The target is a DUF2441 domain-containing protein from Morganella, and the sequence used here may be just one domain of it. Its binding site combines helices and loops, with aromatic side chains, charged groups and exposed backbone.

Target sequence: MDTFYTLDRCLSLKTGMQLTLAVPQCPVIPLQSHATMMLPDGISRHAENYFLNLSVNLVNSDERYSAIIEMMLEDRRRSCFPEKPSRFQSIFACESVKDVTWFRGYSRAPIATPIFEIHSTTNCHRGDMNLLNMNCPPLELSRRLDLYWRGETDVLWDNYTPFWEVLISLPATVGNVVQE

The starting binder is a 65-residue minibinder with two helices: VTERQIALDDALYDAYKAERDAQSIQSQLNFDKSLSDEERAYLKSEYEDVKERIRELRERIEELQ

In silico complex, binder last:
Amino acid sequence: MDTFYTLDRCLSLKTGMQLTLAVPQCPVIPLQSHATMMLPDGISRHAENYFLNLSVNLVNSDERYSAIIEMMLEDRRRSCFPEKPSRFQSIFACESVKDVTWFRGYSRAPIATPIFEIHSTTNCHRGDMNLLNMNCPPLELSRRLDLYWRGETDVLWDNYTPFWEVLISLPATVGNVVQE
Amino acid sequence: VTERQIALDDALYDAYKAERDAQSIQSQLNFDKSLSDEERAYLKSEYEDVKERIRELRERIEELQ
């Protein structure tokens, strides 16, 4: 069993909670059917936010969590890295509390946002999330997505540092809140 | 929540913004074929300023940890 650390941005985590995949709830039946065909075991809360939230529009943005880049990542995974966990079926975490604290600052989440342990016995993937942005030509983005799935990084600019996230396949167990 | 924790959080966000600025400048220098020589020189100068800003912020973050 491996322990990781996650930022509870939605203020919804509790110690002992089981995080599981769920069937997406959507009044648009063809979309619900499509999501079920893509991911028959269900989806995570992250995927629900990105699949069903039409206000997430990051076209011409270098925001690293663009909904479009998420779909490109999943398509690439399904084509070339099928053994890797899907971001649509995972919770995001870091290997250390320090990294989560840095992510809380980077993302401008409220400073009081809690950090929880996440316990995993499932498949995990460690990827450099700083690769995931659209401020580059499409072929360069394609190259960066492959690096992400290979767990590799690159020096994209002077003083570049990777930020290593961990995808934890659901189900997973929420551990204790981290004492900061 | 302490004043040190608040200062650290602010410095981390400032570092994030500066790193995104560096990324944007490098992407233009690498991939924007429409840049004039004058525009390129301007961006190279801005790039040096942003790199120094990043160095300062990283030093600040280490002090606050």
């Amino acid at each position: 069993m491996d322990t990781f650390y996650t930022l509870d941005r939605c203020l919804s985590l509790k110690t002992g909670m089981q995080l599981t995949l769920a069937v997406p709830q959507c009044p648009v039946i063809p979309l619900q059917s499509h999501a079920t065909m893509m991911l028959p075991d269900g989806i995570s809360r992250h995927a629900e936010n990105y699949f069903l939230n039409l206000s997430v529009n990051l076209v011409n943005s270098d925001e690293r969590y663009s909904a479009i880049i998420e779909m490109m990542l999943e398509d690439r995974r399904r084509s070339c890295f099928p053994e890797k966990p899907s971001r649509f079926q995972s919770i995001f975490a870091c290997e250390s509390v320090k990294d989560v604290t840095w992510f809380r600052g980077y993302s401008r989440a409220p400073i009081a946002t809690p950090i929880f342990e996440i316990h995993s016995t499932t498949n995990c993937h460690r990827g450099d999330m700083n690769l995931l942005n659209m401020n580059c030509p499409p072929l360069e983005l394609s190259r960066r997505l492959d690096l992400y799935w290979r767990g590799e990084t690159d020096v994209l600019w002077d003083n570049y540092t990777p930020f290593w996230e961990v995808l934890i396949s659901l189900p997973a167990t929420v551990g204790n809140v981290v004492q900061e | 929540v302490t004043e040190r924790q608040i200062a650290l959080d602010d410095a981390l966000y400032d570092a994030y913004k500066a790193e995104r600025d560096a990324q944007s400048i490098q992407s233009q220098l690498n991939f924007d074929k429409s840049l004039s020589d004058e525009e390129r020189a301007y961006l190279k100068s801005e790039y040096e300023d942003v790199k120094e800003r990043i160095r300062e912020l990283r030093e600040r973050i280490e002090e606050l940890q």

Every structure and outcome here is a computer prediction, not a measurement. Each variant is made from, and compared with, the best design so far, called the template. All mutations are in the binder.

## Variant 1: position 9

Problem: Does aspartate 9 to asparagine weaken or strengthen binding to the target?

Solution: It strengthens predicted binding. In the binder's first helix, Asp9 forms a salt bridge with target Arg108. Asn9 instead hydrogen bonds to the backbone of target Gly105 and Ala109, and still rests against target Ile111. An amide can donate hydrogen bonds where a carboxylate cannot, which probably suits this exposed backbone. The variant becomes the template.

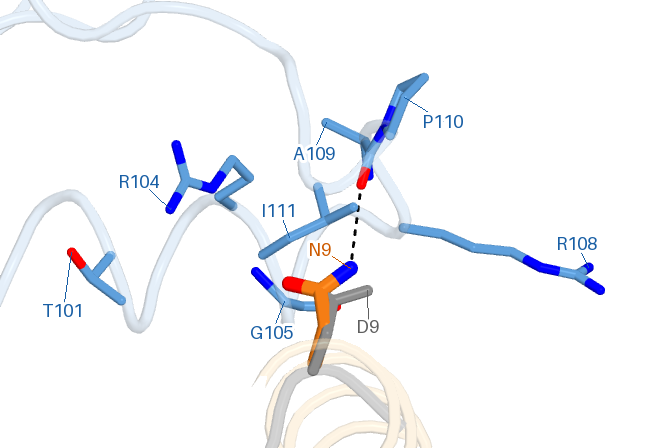
Aspartate 9 to asparagine near target Gly105, Arg108, Ala109 and Ile111, with the old side chain gray, the new one orange and target residues blue. Here and below, any dashes link polar atoms that lie close in one sampled model; some don't hold up in repeat predictions, and the text doesn't count them.

## Variant 2: positions 13 and 26

Problem: Could tyrosine 13 to arginine, with glutamine 26 to aspartate, weaken the interaction?

Solution: Yes, it likely weakens it greatly. Both first-helix positions keep their target partners, Arg108 and Trp157 respectively, but binder Asn9 loses its backbone hydrogen bonds. Placing arginine beside arginine may cause repulsion, although neither mutation is tested alone. The template stands.

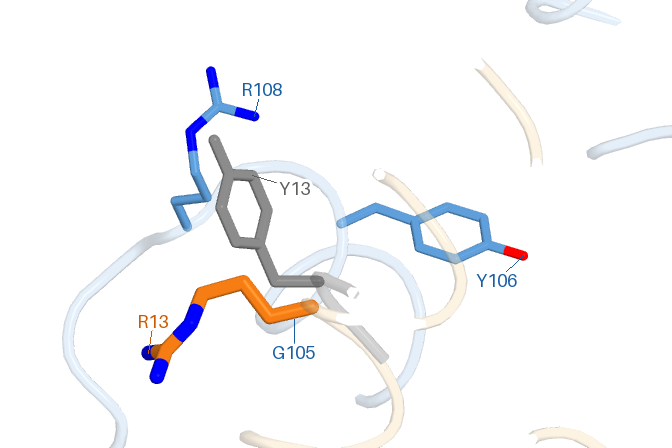
Tyrosine 13 to arginine beside target Gly105, Tyr106 and Arg108.

## Variant 3: position 65

Problem: Is the binder worse than the template after glutamine 65 to glutamate?

Solution: No, it is predicted to bind about the same. At the binder's C-terminus, Gln65 only grazes target Lys98 and Trp102. Glu65 forms a salt bridge with the lysine and a hydrogen bond with the tryptophan. The charges are complementary, so the contacts do not explain the lack of gain. The mutation is not kept.

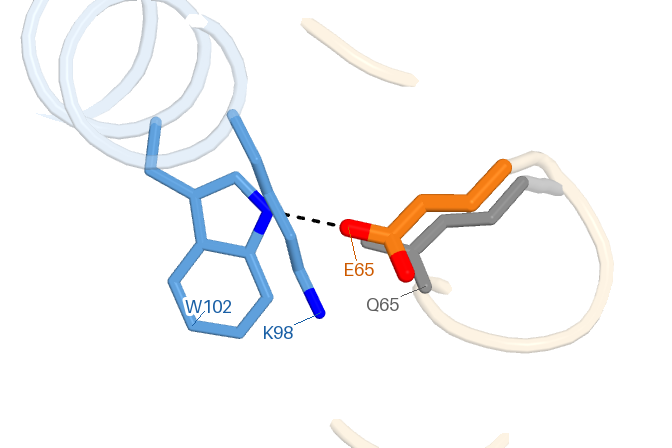
Glutamine 65 to glutamate beside target Lys98 and Trp102.

## Variant 4: positions 9 and 23

Problem: With asparagine 9 to tryptophan and glutamine 23 to tyrosine, is the binder tighter or looser than the template?

Solution: Looser, by prediction. Trp9 lies against target Arg108, Pro110 and Ile111, keeping the backbone hydrogen bond to Ala109 but losing that to Gly105. Farther along the first helix, Tyr23 trades a hydrogen bond with target Asn133 for one with Arg144. The added bulk may not make up for the lost bonds, but either mutation could be responsible. Both are dropped.

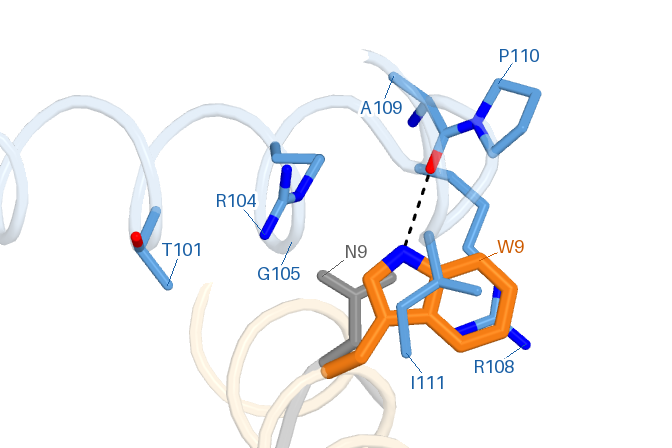
Asparagine 9 to tryptophan near target Gly105, Arg108, Ala109, Pro110 and Ile111.

## Variant 5: position 31

Problem: How does phenylalanine 31 to glutamine alter the way the binder recognises the target?

Solution: Predicted recognition worsens sharply. Late in the first helix, Phe31 sits against target Pro137 and Glu140, whereas Gln31 merely brushes Cys136 and Pro137. Binder Ser27 also loses its hydrogen bond to the target's Asn135 backbone. Aromatic rings stack well on proline, and a flexible amide is probably a poor substitute. Phe31 stays.

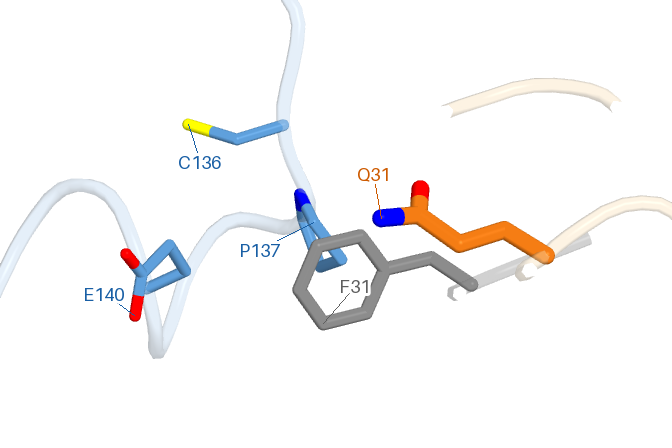
Phenylalanine 31 to glutamine beside target Cys136, Pro137 and Glu140.

## Variant 6: position 31

Problem: Is the phenylalanine 31 to tryptophan variant an improvement over the template?

Solution: No, its predicted binding is on par. Trp31 preserves the contacts with target Pro137 and Glu140 and also reaches Cys136. This suggests that an aromatic face matters here, while a larger one adds little. The template keeps Phe31.

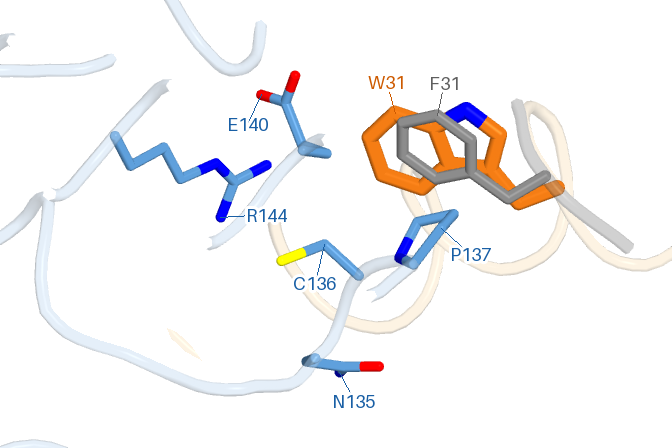
Phenylalanine 31 to tryptophan near target Cys136, Pro137 and Glu140.

## Variant 7: position 12

Problem: Does leucine 12 to glutamine weaken or strengthen binding?

Solution: It weakens modelled binding. From the first helix, Leu12 nestles against target Trp102, Gly105 and Tyr106. Gln12 loses the tyrosine, and nearby binder Asn9 loses its backbone hydrogen bonds. This aromatic patch seems to need a hydrophobic partner, which may also hold Asn9 in position. Leu12 stays.

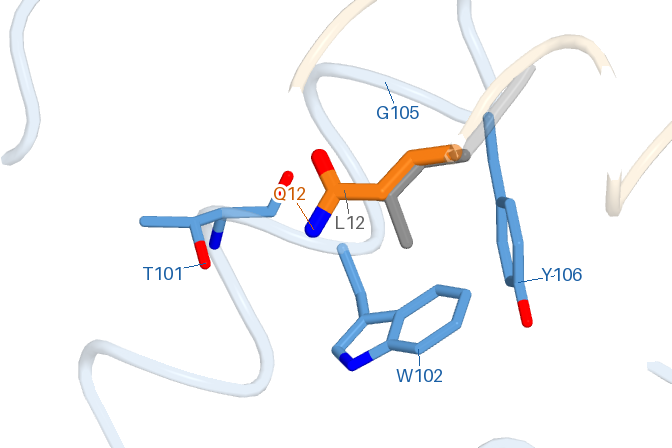
Leucine 12 to glutamine beside target Trp102, Gly105 and Tyr106.

## Variant 8: position 6

Problem: Could isoleucine 6 to tyrosine weaken the interaction?

Solution: Unlikely; it is expected to stay similar. Near the start of the first helix, Ile6 has only glancing contact with target Ile111, and Tyr6 leans on it more fully. Extra contact at this edge of the interface apparently counts for little. The template is unchanged.

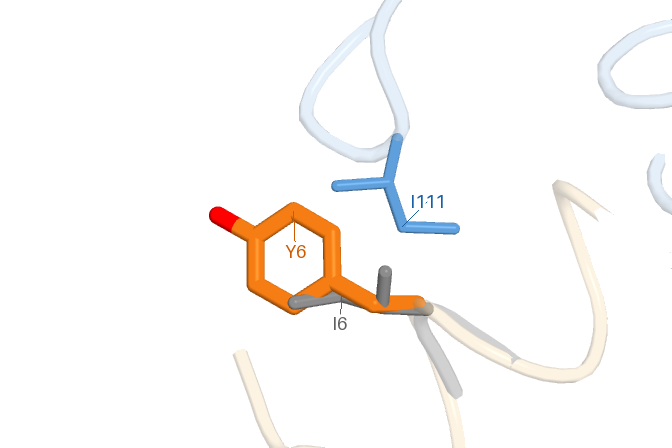
Isoleucine 6 to tyrosine beside target Ile111.

## Variant 9: position 22

Problem: Is the binder worse than the template after alanine 22 to lysine?

Solution: Yes, it is predicted to bind far worse. Ala22, in the first helix, lightly touches target Trp157. Lys22 hydrogen bonds to the target's Asp158 backbone, but Tyr47 and Arg58 in the binder's second helix lose their bonds to the backbone of target Asp158 and Asn159. The long side chain probably disturbs the seating of this target loop. Ala22 stays.

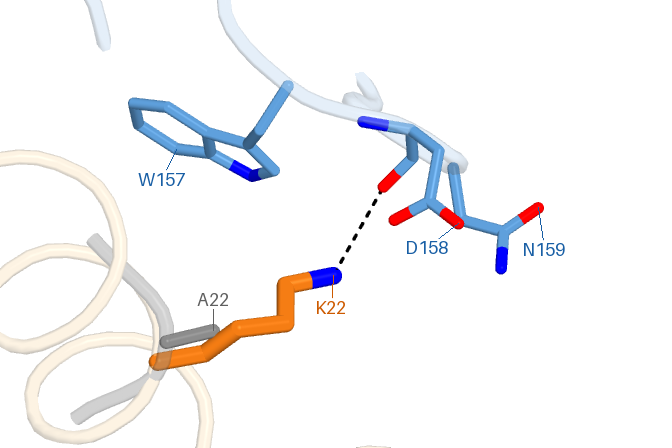
Alanine 22 to lysine beside target Trp157, Asp158 and Asn159.

## Variant 10: position 19

Problem: Relative to the template, is the glutamate 19 to glycine variant a tighter or a looser binder?

Solution: Looser, as computed. Glu19 only skims target Trp157, and Gly19 makes no lasting contact. So small a loss hardly explains the result. Glycine favors helices poorly, so it may unsettle the middle of the binder's first helix. The mutation is dropped.

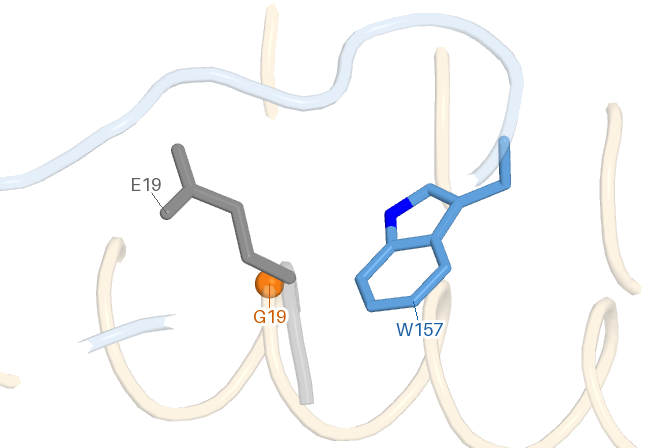
Glutamate 19 to glycine near target Trp157.

## Variant 11: position 55

Problem: How does arginine 55 to glutamine alter recognition of the target?

Solution: Predicted recognition is essentially unchanged. Neither side chain at this second-helix position engages the target consistently, so removing the charge probably has little to disturb. The template keeps Arg55.

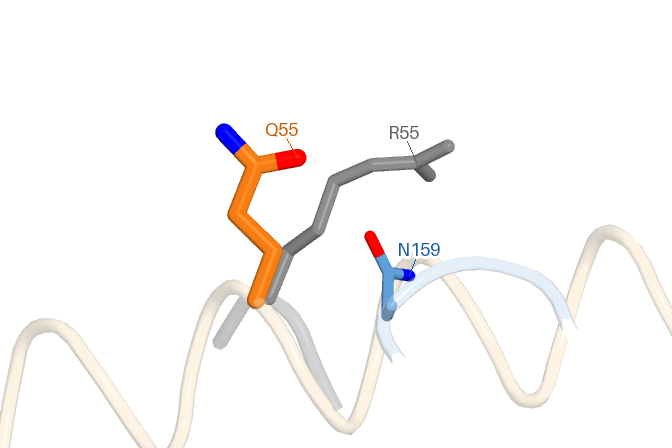
Arginine 55 to glutamine near target Asn159.

## Variant 12: position 23

Problem: Is the glutamine 23 to histidine variant an improvement over the template?

Solution: Yes, a predicted improvement. Like Gln23, His23 hydrogen bonds to target Asn133 and lies against Trp157. It adds a hydrogen bond to target Arg144 and contact with Asn135. Its compact ring can both donate and accept hydrogen bonds, which may let it reach Arg144 without giving up the Asn133 bond, as Tyr23 does in variant 4. This variant becomes the template.

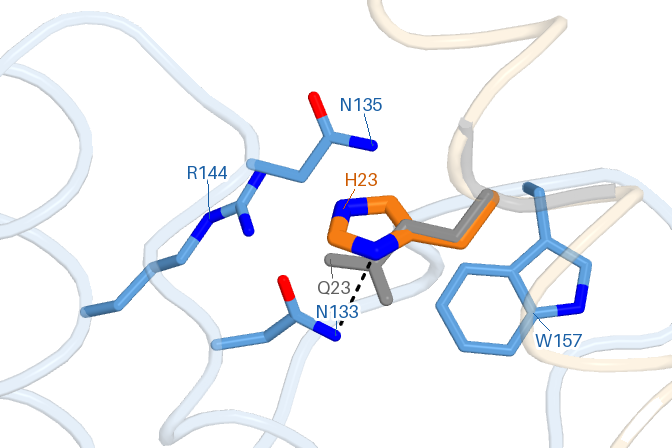
Glutamine 23 to histidine among target Asn133, Asn135, Arg144 and Trp157.

## Variant 13: position 31

Problem: Does phenylalanine 31 to lysine weaken or strengthen binding?

Solution: It greatly weakens predicted binding. Phe31 covers target Pro137 and Glu140, but with Lys31 the binder cannot be placed reliably, so no new contacts can be read. Although lysine could in principle pair with Glu140, losing the ring seems to matter more. Phe31 stays.

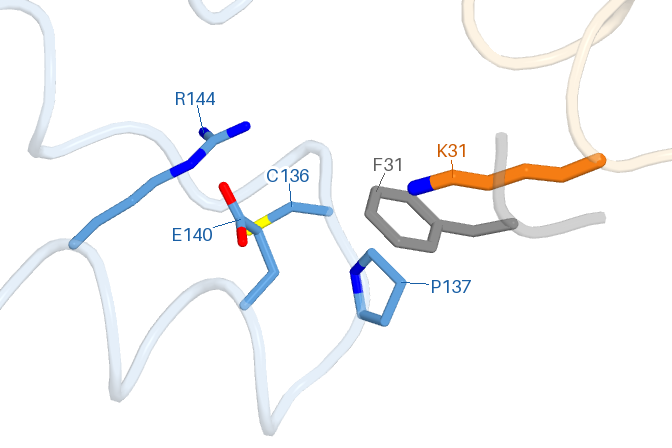
Phenylalanine 31 to lysine near target Cys136, Pro137, Glu140 and Arg144.

## Variant 14: positions 19 and 58

Problem: Could glutamate 19 to tyrosine, with arginine 58 to tyrosine, weaken the interaction?

Solution: Yes, it likely weakens it. Where Glu19 only skims target Trp157, Tyr19 contacts Asn130, Trp157 and Tyr160 and hydrogen bonds to the Thr161 backbone. Binder Tyr58, however, gives up the arginine's bond to the target's Asn159 backbone, and binder Ala22, His23 and Lys51 each lose contact with a target partner. The fit against the target's loops may shift, though the two mutations cannot be judged separately. Neither is kept.

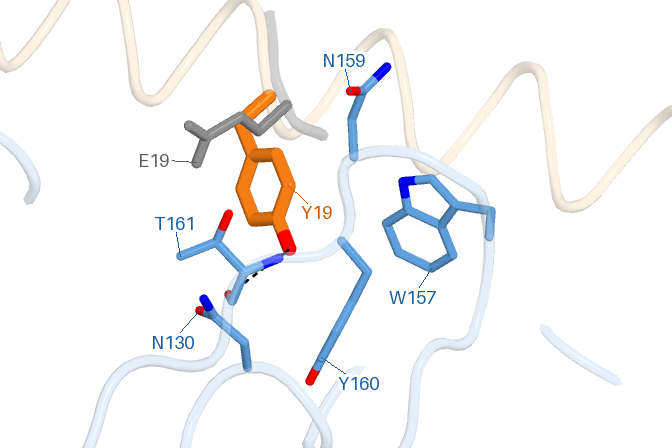
Glutamate 19 to tyrosine near target Asn130, Trp157, Tyr160 and Thr161.

## Variant 15: positions 15 and 20

Problem: Is the binder worse than the template after alanine 15 to leucine and arginine 20 to glutamate?

Solution: No, it is predicted to bind better. In the template, neither first-helix residue holds a consistent contact. Leu15 now reaches target Trp102, and Glu20 hydrogen bonds to target Asn133. Binder Tyr13 and Glu19 also gain hydrogen bonds, to target Gly105 and Tyr106 respectively. Both the added hydrophobic cover and the new polar bonds may help, so the credit belongs to the pair. This variant becomes the template.

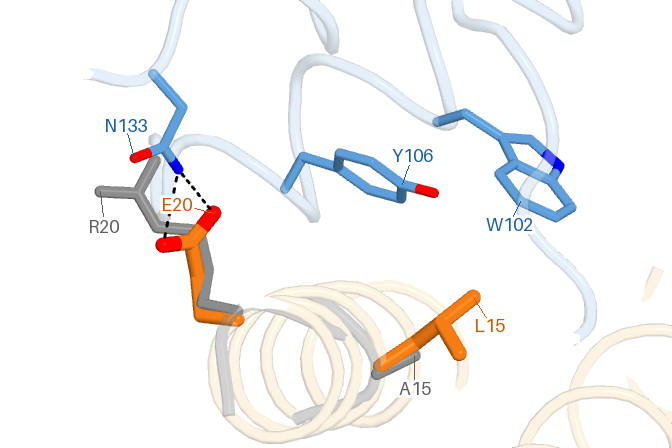
Alanine 15 to leucine and arginine 20 to glutamate, with target Trp102, Tyr106 and Asn133.

## Variant 16: position 31

Problem: Relative to the template, is the phenylalanine 31 to leucine variant a tighter or a looser binder?

Solution: Much looser, by prediction. Leu31 still meets target Pro137 but no longer Glu140. Binder Ser27 and Tyr47 also lose their hydrogen bonds to the target backbone. Hydrophobicity alone appears insufficient, since only aromatic residues hold up at this position. Phe31 stays.

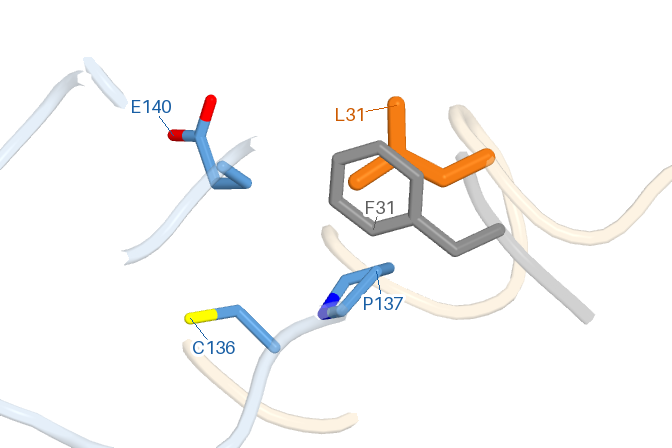
Phenylalanine 31 to leucine beside target Cys136, Pro137 and Glu140.

## Variant 17: position 65

Problem: On the current template, how does glutamine 65 to glutamate alter recognition?

Solution: Predicted recognition improves. As in variant 3, Glu65 turns a faint contact into a salt bridge with target Lys98 and a hydrogen bond with Trp102. The bonds that binder Tyr13 and Glu19 gain in variant 15 disappear. The contacts do not explain why the mutation helps only now, though neighbouring Leu15's contact with Trp102 may play a part. This variant becomes the template.

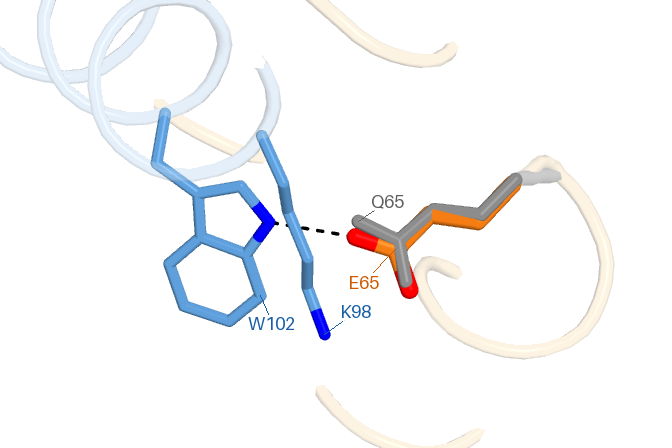
Glutamine 65 to glutamate beside target Lys98 and Trp102.

## What the target wants

Variant 17 is the best design overall, carrying Asn9, Leu15, Glu20, His23 and Glu65. Its modelled interface is confident, and its predicted binding is far better than that of the starting binder.

Final sequence: VTERQIALNDALYDLYKAEEDAHSIQSQLNFDKSLSDEERAYLKSEYEDVKERIRELRERIEELE

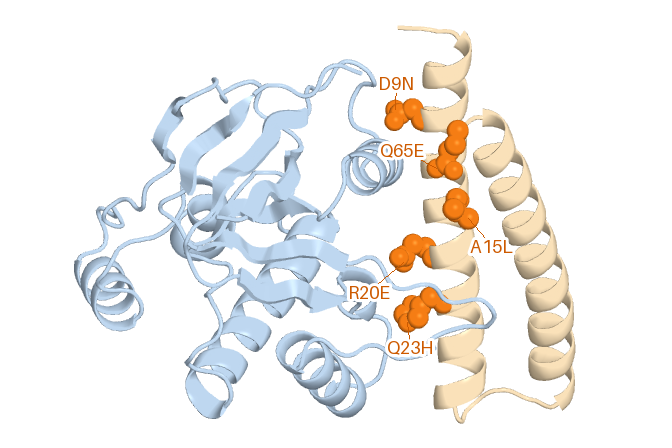
The final complex, with the target pale blue, the binder pale orange and side chains that differ from the start as orange spheres.

The predictions favor an aromatic ring at binder position 31, over target Pro137 and Glu140, and a hydrophobic residue at position 12, against target Trp102 and Tyr106. They favor asparagine at 9 to bond with the target backbone, and histidine at 23 to link target Asn133 and Arg144. Leu15 and Glu20 are favored as a pair, and Glu65, facing target Lys98, helps once the other mutations are present.

Around the target's Trp157 loop, the predictions favor keeping binder position 22 small and preserving the backbone hydrogen bonds made by binder Tyr47 and Arg58. Positions 6 and 55 tolerate the substitutions tried. The changes to avoid are non-aromatic residues at 31, glutamine at 12, lysine at 22 and glycine at 19, along with the pairs Arg13 with Asp26, Trp9 with Tyr23, and Tyr19 with Tyr58. New contacts seem most useful when they leave the existing bonds from Asn9, Ser27, Tyr47 and Arg58 to the target backbone intact.